# Tuning a nanobody against an FHA domain-containing protein

The target is an FHA domain-containing protein from Micrococcales.

Target sequence: MHISTGEVVDLDHSLIIGRQPSVSRVLGAVMPRLVQVHSASGDISRSHVEVRLDGWDVLLVDLKATNGTVLVRAGQAPRRLGQGEEAMLLDGDVAELGDGVSLLFEGLL

Starting nanobody, numbered sequentially along the chain: EVQLVESGGGLVQAGESLRLSCAASGSISSIDMMGWYRQPPGKQREGVAAIYSNGALRYAESVKGRFAISKANAKNTVYLQMNSLRPEDTAVYYCKVLVNIGQYWGQGTQVTVSS

Modelled complex:
Amino acid sequence: MHISTGEVVDLDHSLIIGRQPSVSRVLGAVMPRLVQVHSASGDISRSHVEVRLDGWDVLLVDLKATNGTVLVRAGQAPRRLGQGEEAMLLDGDVAELGDGVSLLFEGLL
Amino acid sequence: EVQLVESGGGLVQAGESLRLSCAASGSISSIDMMGWYRQPPGKQREGVAAIYSNGALRYAESVKGRFAISKANAKNTVYLQMNSLRPEDTAVYYCKVLVNIGQYWGQGTQVTVSS
């Protein structure tokens, strides 16, 4: 996963991404990694999205982000996720969080 | 706005074959992925086989060489040919289809393989 600010994060764990992300309570399960992004205007929620590993699927989950999450897939119109909506990620997908911050997903099948 | 109709499950003996079908209908402009998942008794749902719009195929290691996924694009239908069935293949099988970033699941069909 490439963050538009230049960072590269491996998808070896589920991630929670936001301007001030916090760990969800998980009983006996793998803890997600917290990925902080800068939100110049505060448009990015504290915990904005989860990148969830579900077997061989990688899911983008909107965490009821105030200003929403937009998923961009090549050859399709951009789509804003509903609150709490889960979308399966494909290779080359881009998630837009706000404040010019985007996540590029590469190496997915 | 998209409906999935699954068929082809049932009770069979080890070594026999079954063919599952999943037909998608409704407001379909493009299909990004069609796949099969299964939930064995008391276990989590797992991927079985998938076809992606870029032509890539995926199989669980436990079914490789025994199962074959295919599709009929004109019918928006995905198939799972299950050969040399084993008791551990017993599960509820679900199809999943991705349309316009939307994720759609079938109701599931039971496959039971007796020894």
């Amino acid at each position: 996963m490439h963050i538009s600010t230049g960072e590269v994060v491996d998808l070896d764990h589920s991630l929670i991404i936001g301007r001030q992300p916090s760990v969800s309570r998980v009983l006996g399960a793998v803890m997600p990694r917290l990925v902080q992004v800068h939100s110049a205007s505060g448009d990015i929620s504290r915990s904005h999205v989860e990148v969830r590993l579900d077997g061989w699927d990688v899911l983008l989950v909107d965490l009821k982000a105030t200003n929403g999450t937009v998923l961009v897939r090549a050859g399709q119109a951009p789509r804003r996720l509903g609150q709490g909506e889960e979308a399966m990620l494909l290779d080359g997908d881009v998630a837009e969080l706000g404040d010019g911050v985007s996540l590029l997903f590469e190496g997915l099948l | 706005e998209v409906q999935l109709v699954e068929s082809g499950g049932g009770l069979v003996q080890a070594g026999e074959s079954l063919r599952l079908s999943c037909a998608a209908s409704g407001s379909i402009s493009s299909i990004d992925m069609m796949g099969w998942y299964r939930q064995p008794p008391g276990k989590q749902r797992e991927g079985v086989a998938a076809i992606y719009s870029n032509g890539a195929l995926r199989y669980a290691e436990s079914v490789k060489g025994r199962f074959a996924i295919s599709k009929a694009n004109a019918k928006n239908t995905v198939y799972l040919q299950m050969n040399s069935l084993r008791p551990e293949d017993t599960a509820v099988y679900y199809c999943k289809v991705l349309v316009n970033i939307g994720q759609y699941w079938g109701q599931g069909t039971q496959v039971t393989v007796s020894s």

All structures and binding effects here come from computation, not experiment.

## 1. What happens with Y52E and L98V?

The nanobody's Tyr52, in CDR2, rests on target Leu90 and Leu109, and its Leu98, in CDR3, on target Met88 and Leu90. The pair of mutations is predicted to be beneficial and becomes the template, the design that later steps build on. Glu52 only grazes the target, while Val98 keeps Met88 and binder Met33 picks up Leu90. Smaller side chains may let the surfaces settle together, though neither mutation can take sole credit.

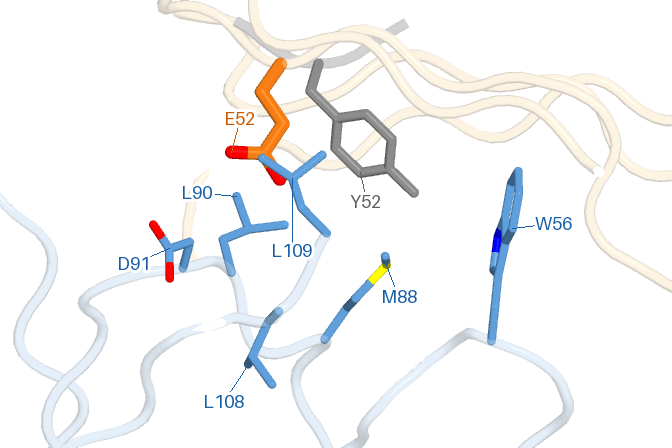
Y52E near target Leu90, Asp91 and Leu109, with the old side chain gray, the new one orange and target residues blue. Throughout, dashed lines are the polar contacts of just the one model drawn; the text follows the consensus of the predictions, so the two can differ.

## 2. How does V98W fare?

Val98 sits against target Met88. With tryptophan there, the modelled interface deteriorates sharply. No reliable binding pose emerges, perhaps because the large ring does not fit.

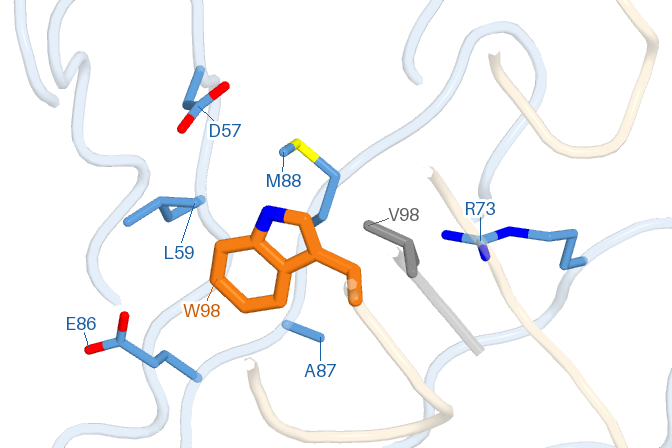
V98W with target Leu59, Glu86 and Met88.

## 3. What do A50I, E52Y and N100W do together?

In CDR2, Ala50 brushes target Trp56, and Glu52 skims target Leu90, Asp91 and Leu109. Asn100, in CDR3, leans on target Arg79 and hydrogen-bonds through its backbone to Arg73. The combination is predicted to be neutral and is not kept.

Ile50 meets Trp56, Tyr52 regains both leucines, and Trp100 spreads over target Leu71, Val72, Arg73, Gln76 and Arg79. But binder Asp32 loses its hydrogen bond to Gln76, and Met33 leaves Leu90, which may cancel the gains.

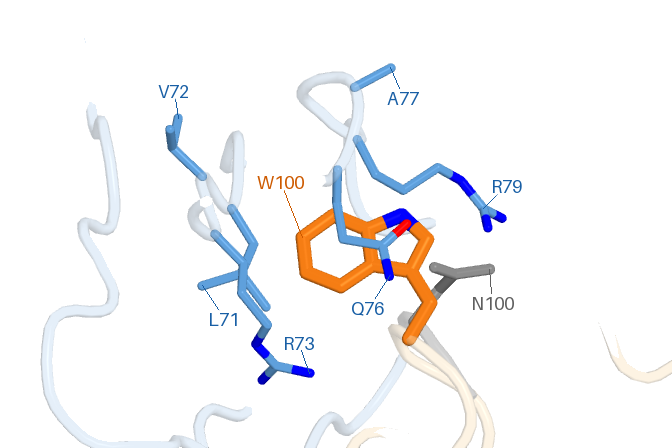
N100W with target Leu71, Arg73, Gln76 and Arg79.

## 4. What about D32H with R58I?

Asp32, in CDR1, forms a salt bridge with target Arg73 and a hydrogen bond with Gln76. Arg58, in CDR2, lies on target Trp56 and Leu109 and hydrogen-bonds to the Trp56 backbone. The change is predicted to be strongly deleterious, leaving no credible pose. Losing the salt bridge is a plausible cause, but this step cannot separate the mutations.

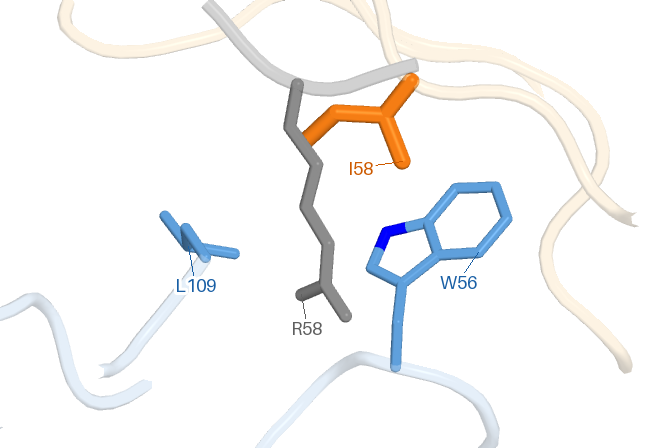
R58I beside target Trp56 and Leu109.

## 5. What follows from A56V and K96R?

The nanobody's Ala56, in CDR2, touches target Leu109. Lys96, at the base of CDR3, pairs with target Asp57 and rests on Met88. The modelled interface deteriorates badly.

Arg96 keeps the salt bridge but loses Met88, Val56 finds no stable contact, and binder Arg58 loses its hydrogen bond. Preserving charge is not enough here, and either bulkier side chain may disturb the fit.

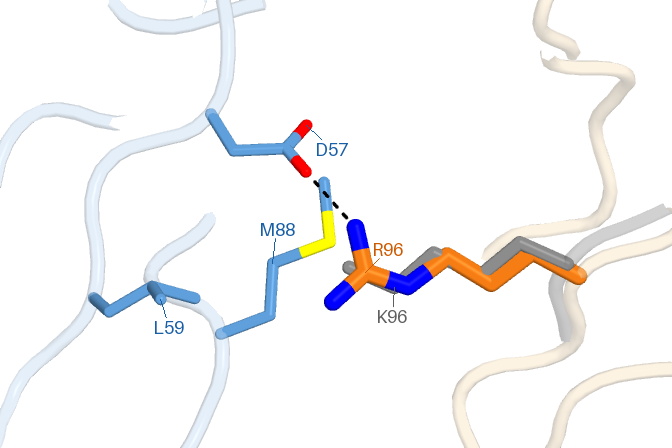
K96R with target Asp57, Leu59 and Met88.

## 6. How do I101F, G102T and Q103H affect CDR3?

Ile101 contacts target Leu71, Arg79 and Ala87, and Gly102 has no lasting contact. Gln103 hydrogen-bonds to target Glu86 and touches Met88. The modelled interface improves, and this becomes the template.

Phe101 nestles among target Leu71, Val72, Arg73, Arg79, Leu89 and Asp93, and forms a backbone-to-backbone hydrogen bond with Met88. His103 keeps its predecessor's contacts and adds target Leu59, while Thr102 makes only glancing contact. The two rings probably seat the loop better against the target's strands, though all three mutations arrive together.

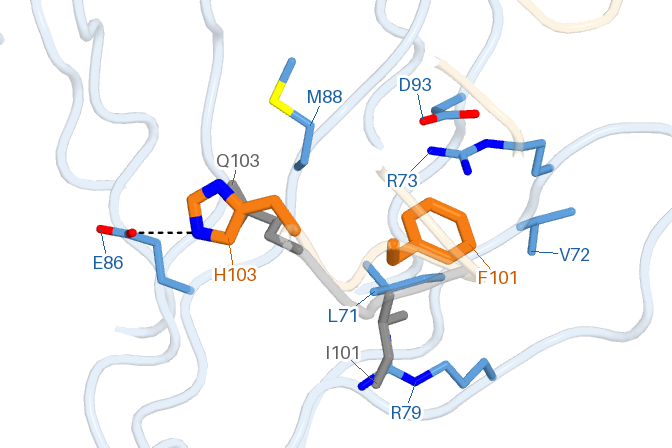
I101F and Q103H with target Leu71, Arg73, Glu86 and Met88.

## 7. What comes of R58E and F101L?

Arg58 lies on target Trp56 and Leu109, and Phe101 occupies the site around target Leu71. This pair is predicted to be severely deleterious, and no convincing complex forms. A new negative charge, the missing ring or both could be responsible.

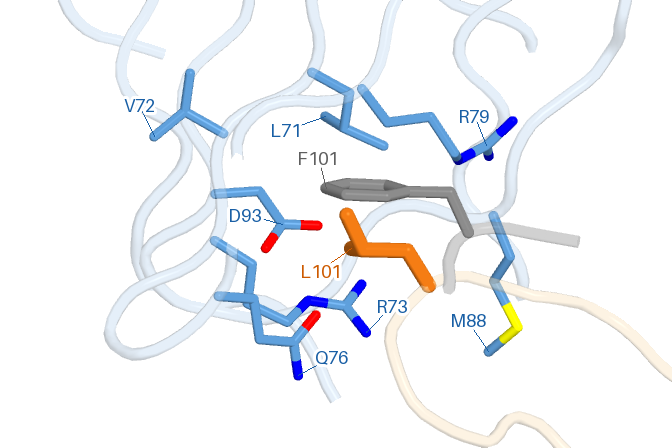
F101L with target Leu71, Val72, Arg73 and Asp93.

## 8. Does Y59D make a difference?

The nanobody's Tyr59, in CDR2, only brushes target Trp56. The mutation is predicted to be neutral, so the template stands. Asp59 is just as peripheral, suggesting that this side chain contributes little.

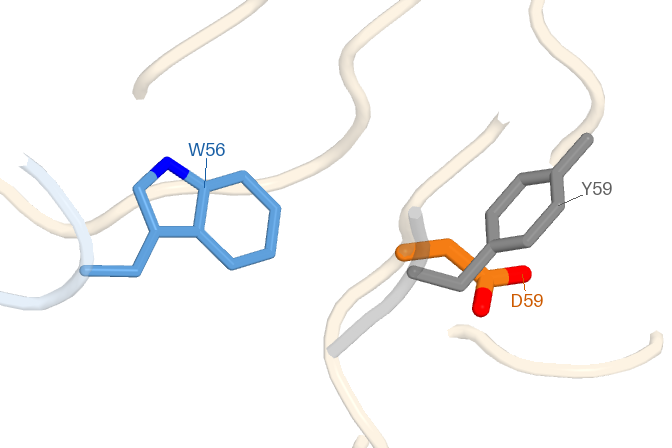
Y59D near target Trp56.

## 9. What does R58L do?

In this template, Arg58 touches target Trp56 and Leu109 without its earlier hydrogen bond. The modelled interface is about as good with leucine, and the mutation is not adopted. Leu58 keeps both contacts, so arginine's hydrocarbon stem may count for more than its charge.

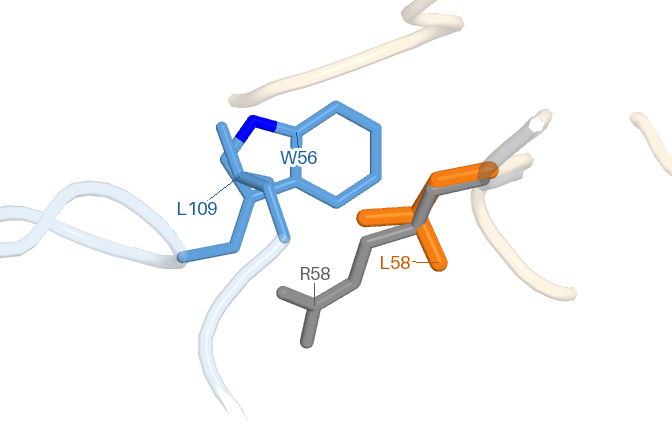
R58L with target Trp56 and Leu109.

## 10. How do R58Y, K96F and H103D play out?

Arg58 covers target Trp56 and Leu109, Lys96 pairs with target Asp57, and His103 contacts target Leu59, Glu86 and Met88. The modelled interface deteriorates drastically, with no dependable pose. Phe96 cannot form a salt bridge, and Asp103 would put a negative charge beside Glu86. Both are suspects, but neither is isolated.

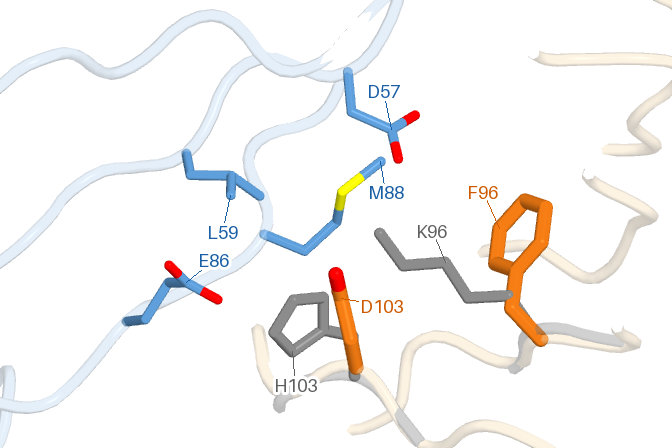
H103D and K96F, laid onto the earlier design's pose, with target Asp57, Leu59, Glu86 and Met88.

## 11. What is the effect of N100H?

Asn100 now hydrogen-bonds through its backbone to target Arg79. Histidine is predicted to be neutral and is not carried forward. It keeps that bond, lies against target Gln76 and Arg79, and hydrogen-bonds to the Ala77 backbone. These extra contacts may be too exposed to add much.

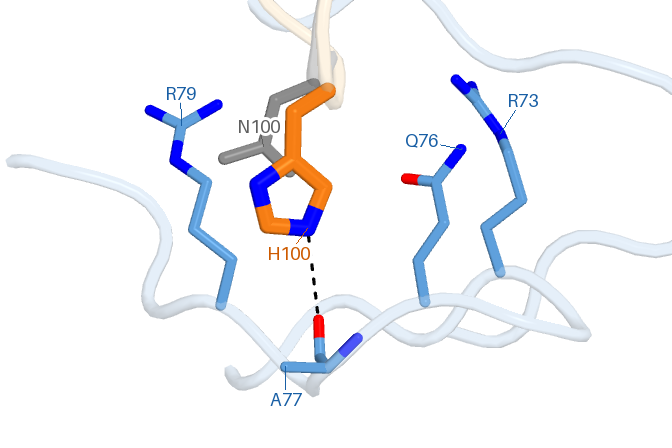
N100H with target Gln76, Ala77 and Arg79.

## 12. Where do Y59L and V98I lead?

Binder Tyr59 skims target Trp56, and Val98 rests on target Met88. Together the mutations are predicted to be deleterious. Both new residues keep those contacts, but binder His103 loses Met88. Since position 59 tolerated aspartate, crowding by isoleucine's extra carbon is the likelier explanation, though unproven.

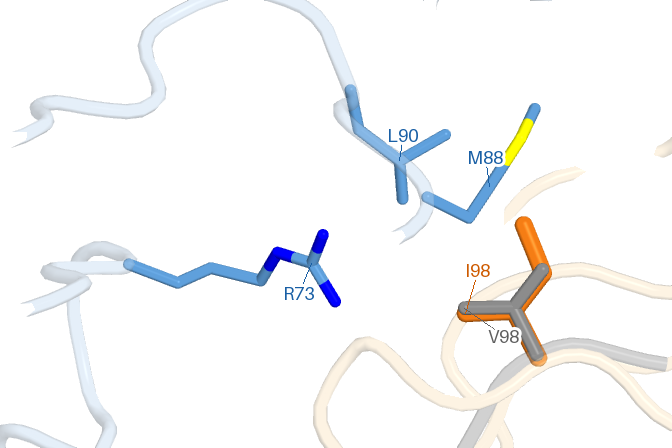
V98I with target Arg73, Met88 and Leu90.

## 13. What happens with D32W and F101Y?

Asp32 holds target Arg73 and Gln76, and Phe101 sits against the same arginine and its neighbors. The modelled interface deteriorates steeply, and no pose can be trusted. Tryptophan removes the salt bridge, while tyrosine brings a hydroxyl into a partly hydrophobic site. Either might be enough.

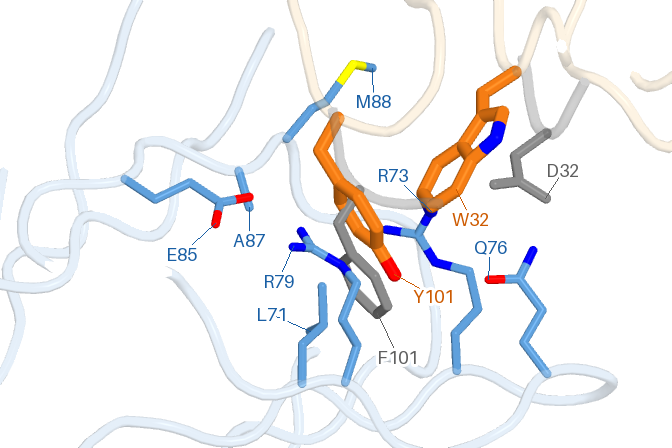
F101Y and D32W with target Leu71, Arg73, Gln76 and Met88.

## 14. How about D32N and N100I?

Asp32 pairs with target Arg73 and bonds to Gln76, while the Asn100 backbone bonds to target Arg79. The result is predicted to be deleterious.

Asn32 still hydrogen-bonds to Arg73, but the salt bridge and the Gln76 bond are gone. Ile100 touches Gln76, and its backbone bond shifts to Arg73. Binder Phe101 also loses target Leu89 and Asp93. Position 100 has tolerated other residues, which points tentatively to the lost charge.

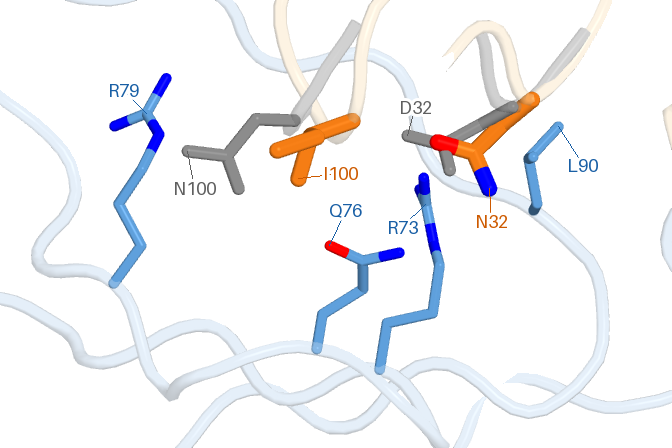
D32N and N100I with target Arg73, Gln76 and Arg79.

## 15. What does E52K change?

Glu52 hardly reaches target Leu90 and Leu109. Reversing its charge is predicted to be beneficial, and the template now carries Lys52.

The lysine lies along Leu109 and hydrogen-bonds to its backbone, while binder Met33 regains target Met88. Leu109 ends the modelled target chain and Asp91 is nearby, so a positive side chain plausibly suits this spot better than a negative one.

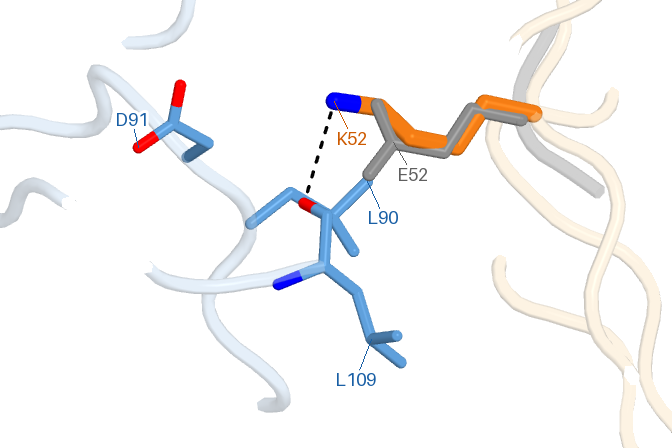
E52K with target Leu90, Asp91 and Leu109.

## 16. What results from F101N and H103N?

Phe101 fills the site by target Leu71 and Leu89, and His103 contacts target Leu59, Glu86 and Met88. The double mutation is predicted to be highly deleterious, with no well-defined pose. Asparagine can hydrogen-bond, but it probably cannot replace the surface these rings supply.

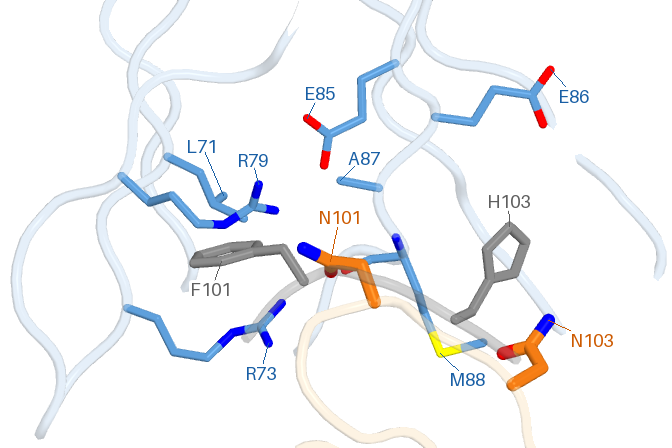
F101N and H103N with target Leu71, Arg73, Glu86 and Met88.

## 17. How do D32K, M33I and F101L combine?

Asp32 pairs with target Arg73, its CDR1 neighbor Met33 spans target Met88 and Leu90, and Phe101 adjoins target Leu71. The modelled interface deteriorates greatly and has no reliable arrangement. Lys32 would face a like charge in Arg73, but the other mutations obscure its role.

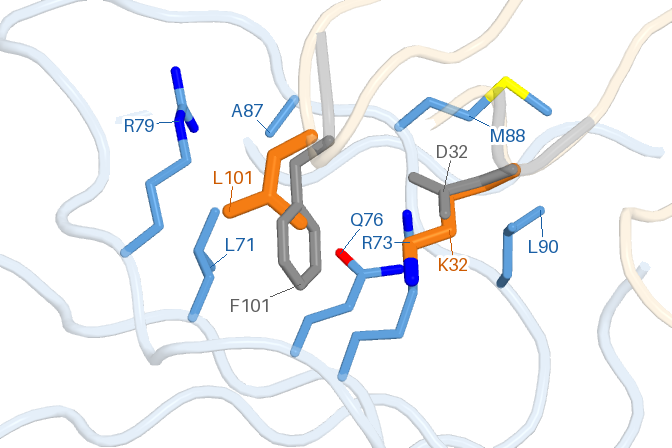
F101L and D32K, laid onto the earlier design's pose, with target Leu71, Arg73, Gln76 and Met88.

## 18. What does F101L do alone?

Phe101 contacts target Leu71, Val72, Arg73, Leu89 and Asp93, with its backbone bonded to Met88. Leucine is predicted to be strongly deleterious, again giving no credible pose.

This mutation could by itself explain steps 7 and 17, so those say little about its companions. Earlier templates held a pose with Ile101, but the remodelled loop seems to depend on the flat aromatic ring.

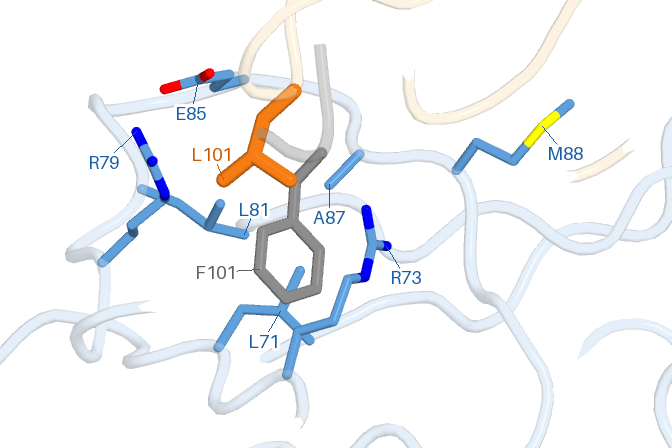
F101L with target Leu71, Arg73, Ala87 and Met88.

## 19. What does R58I do alone?

Arg58 rests on target Trp56 and Leu109. The mutation is predicted to be neutral, and the template is unchanged. Ile58 keeps Trp56 but gives up Leu109. That tolerance suggests D32H caused the trouble in step 4, although the template was different then.

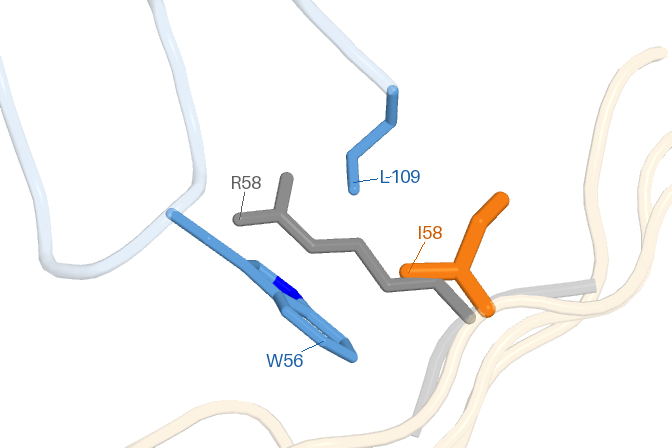
R58I next to target Trp56 and Leu109.

## What does this target want from a binder?

The best design is the template from step 15. It differs from the start by Y52K, L98V, I101F, G102T and Q103H, and its predicted interface is both confident and far better.

Final sequence: EVQLVESGGGLVQAGESLRLSCAASGSISSIDMMGWYRQPPGKQREGVAAIKSNGALRYAESVKGRFAISKANAKNTVYLQMNSLRPEDTAVYYCKVVVNFTHYWGQGTQVTVSS

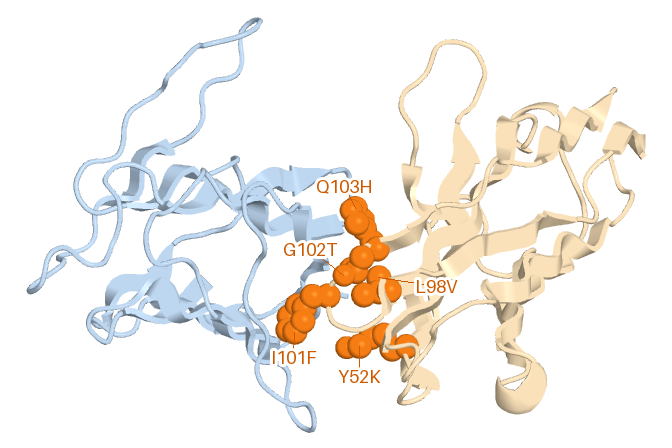
The final complex, with the target pale blue, the nanobody pale orange and the side chains that differ from the start as orange spheres.

The predictions favor a CDR3 fitted closely around target Leu71 and Met88. Phe101 has the clearest support, since even leucine cannot stand in for it. Beside it, compact Val98 touches Met88, Thr102 hydrogen-bonds to target Arg79, and His103 bonds to target Glu86. Binder Met33 covers Met88 and Leu90.

They also favor complementary charges: binder Asp32 against target Arg73, binder Lys96 against target Asp57, and binder Lys52 by the chain end at Leu109. Only Lys52 was tested alone. In the framework, Tyr37 hydrogen-bonds to target Trp56 and Asp57, and Arg45 pairs with target Asp54, though neither was varied.

Binder positions 58, 59 and 100 are more forgiving, with aliphatic residues acceptable at 58 and extra contacts at 100 bringing no predicted gain. The models argue against shrinking Phe101 or enlarging Val98 and, more tentatively, against replacing Asp32, Lys96 or His103.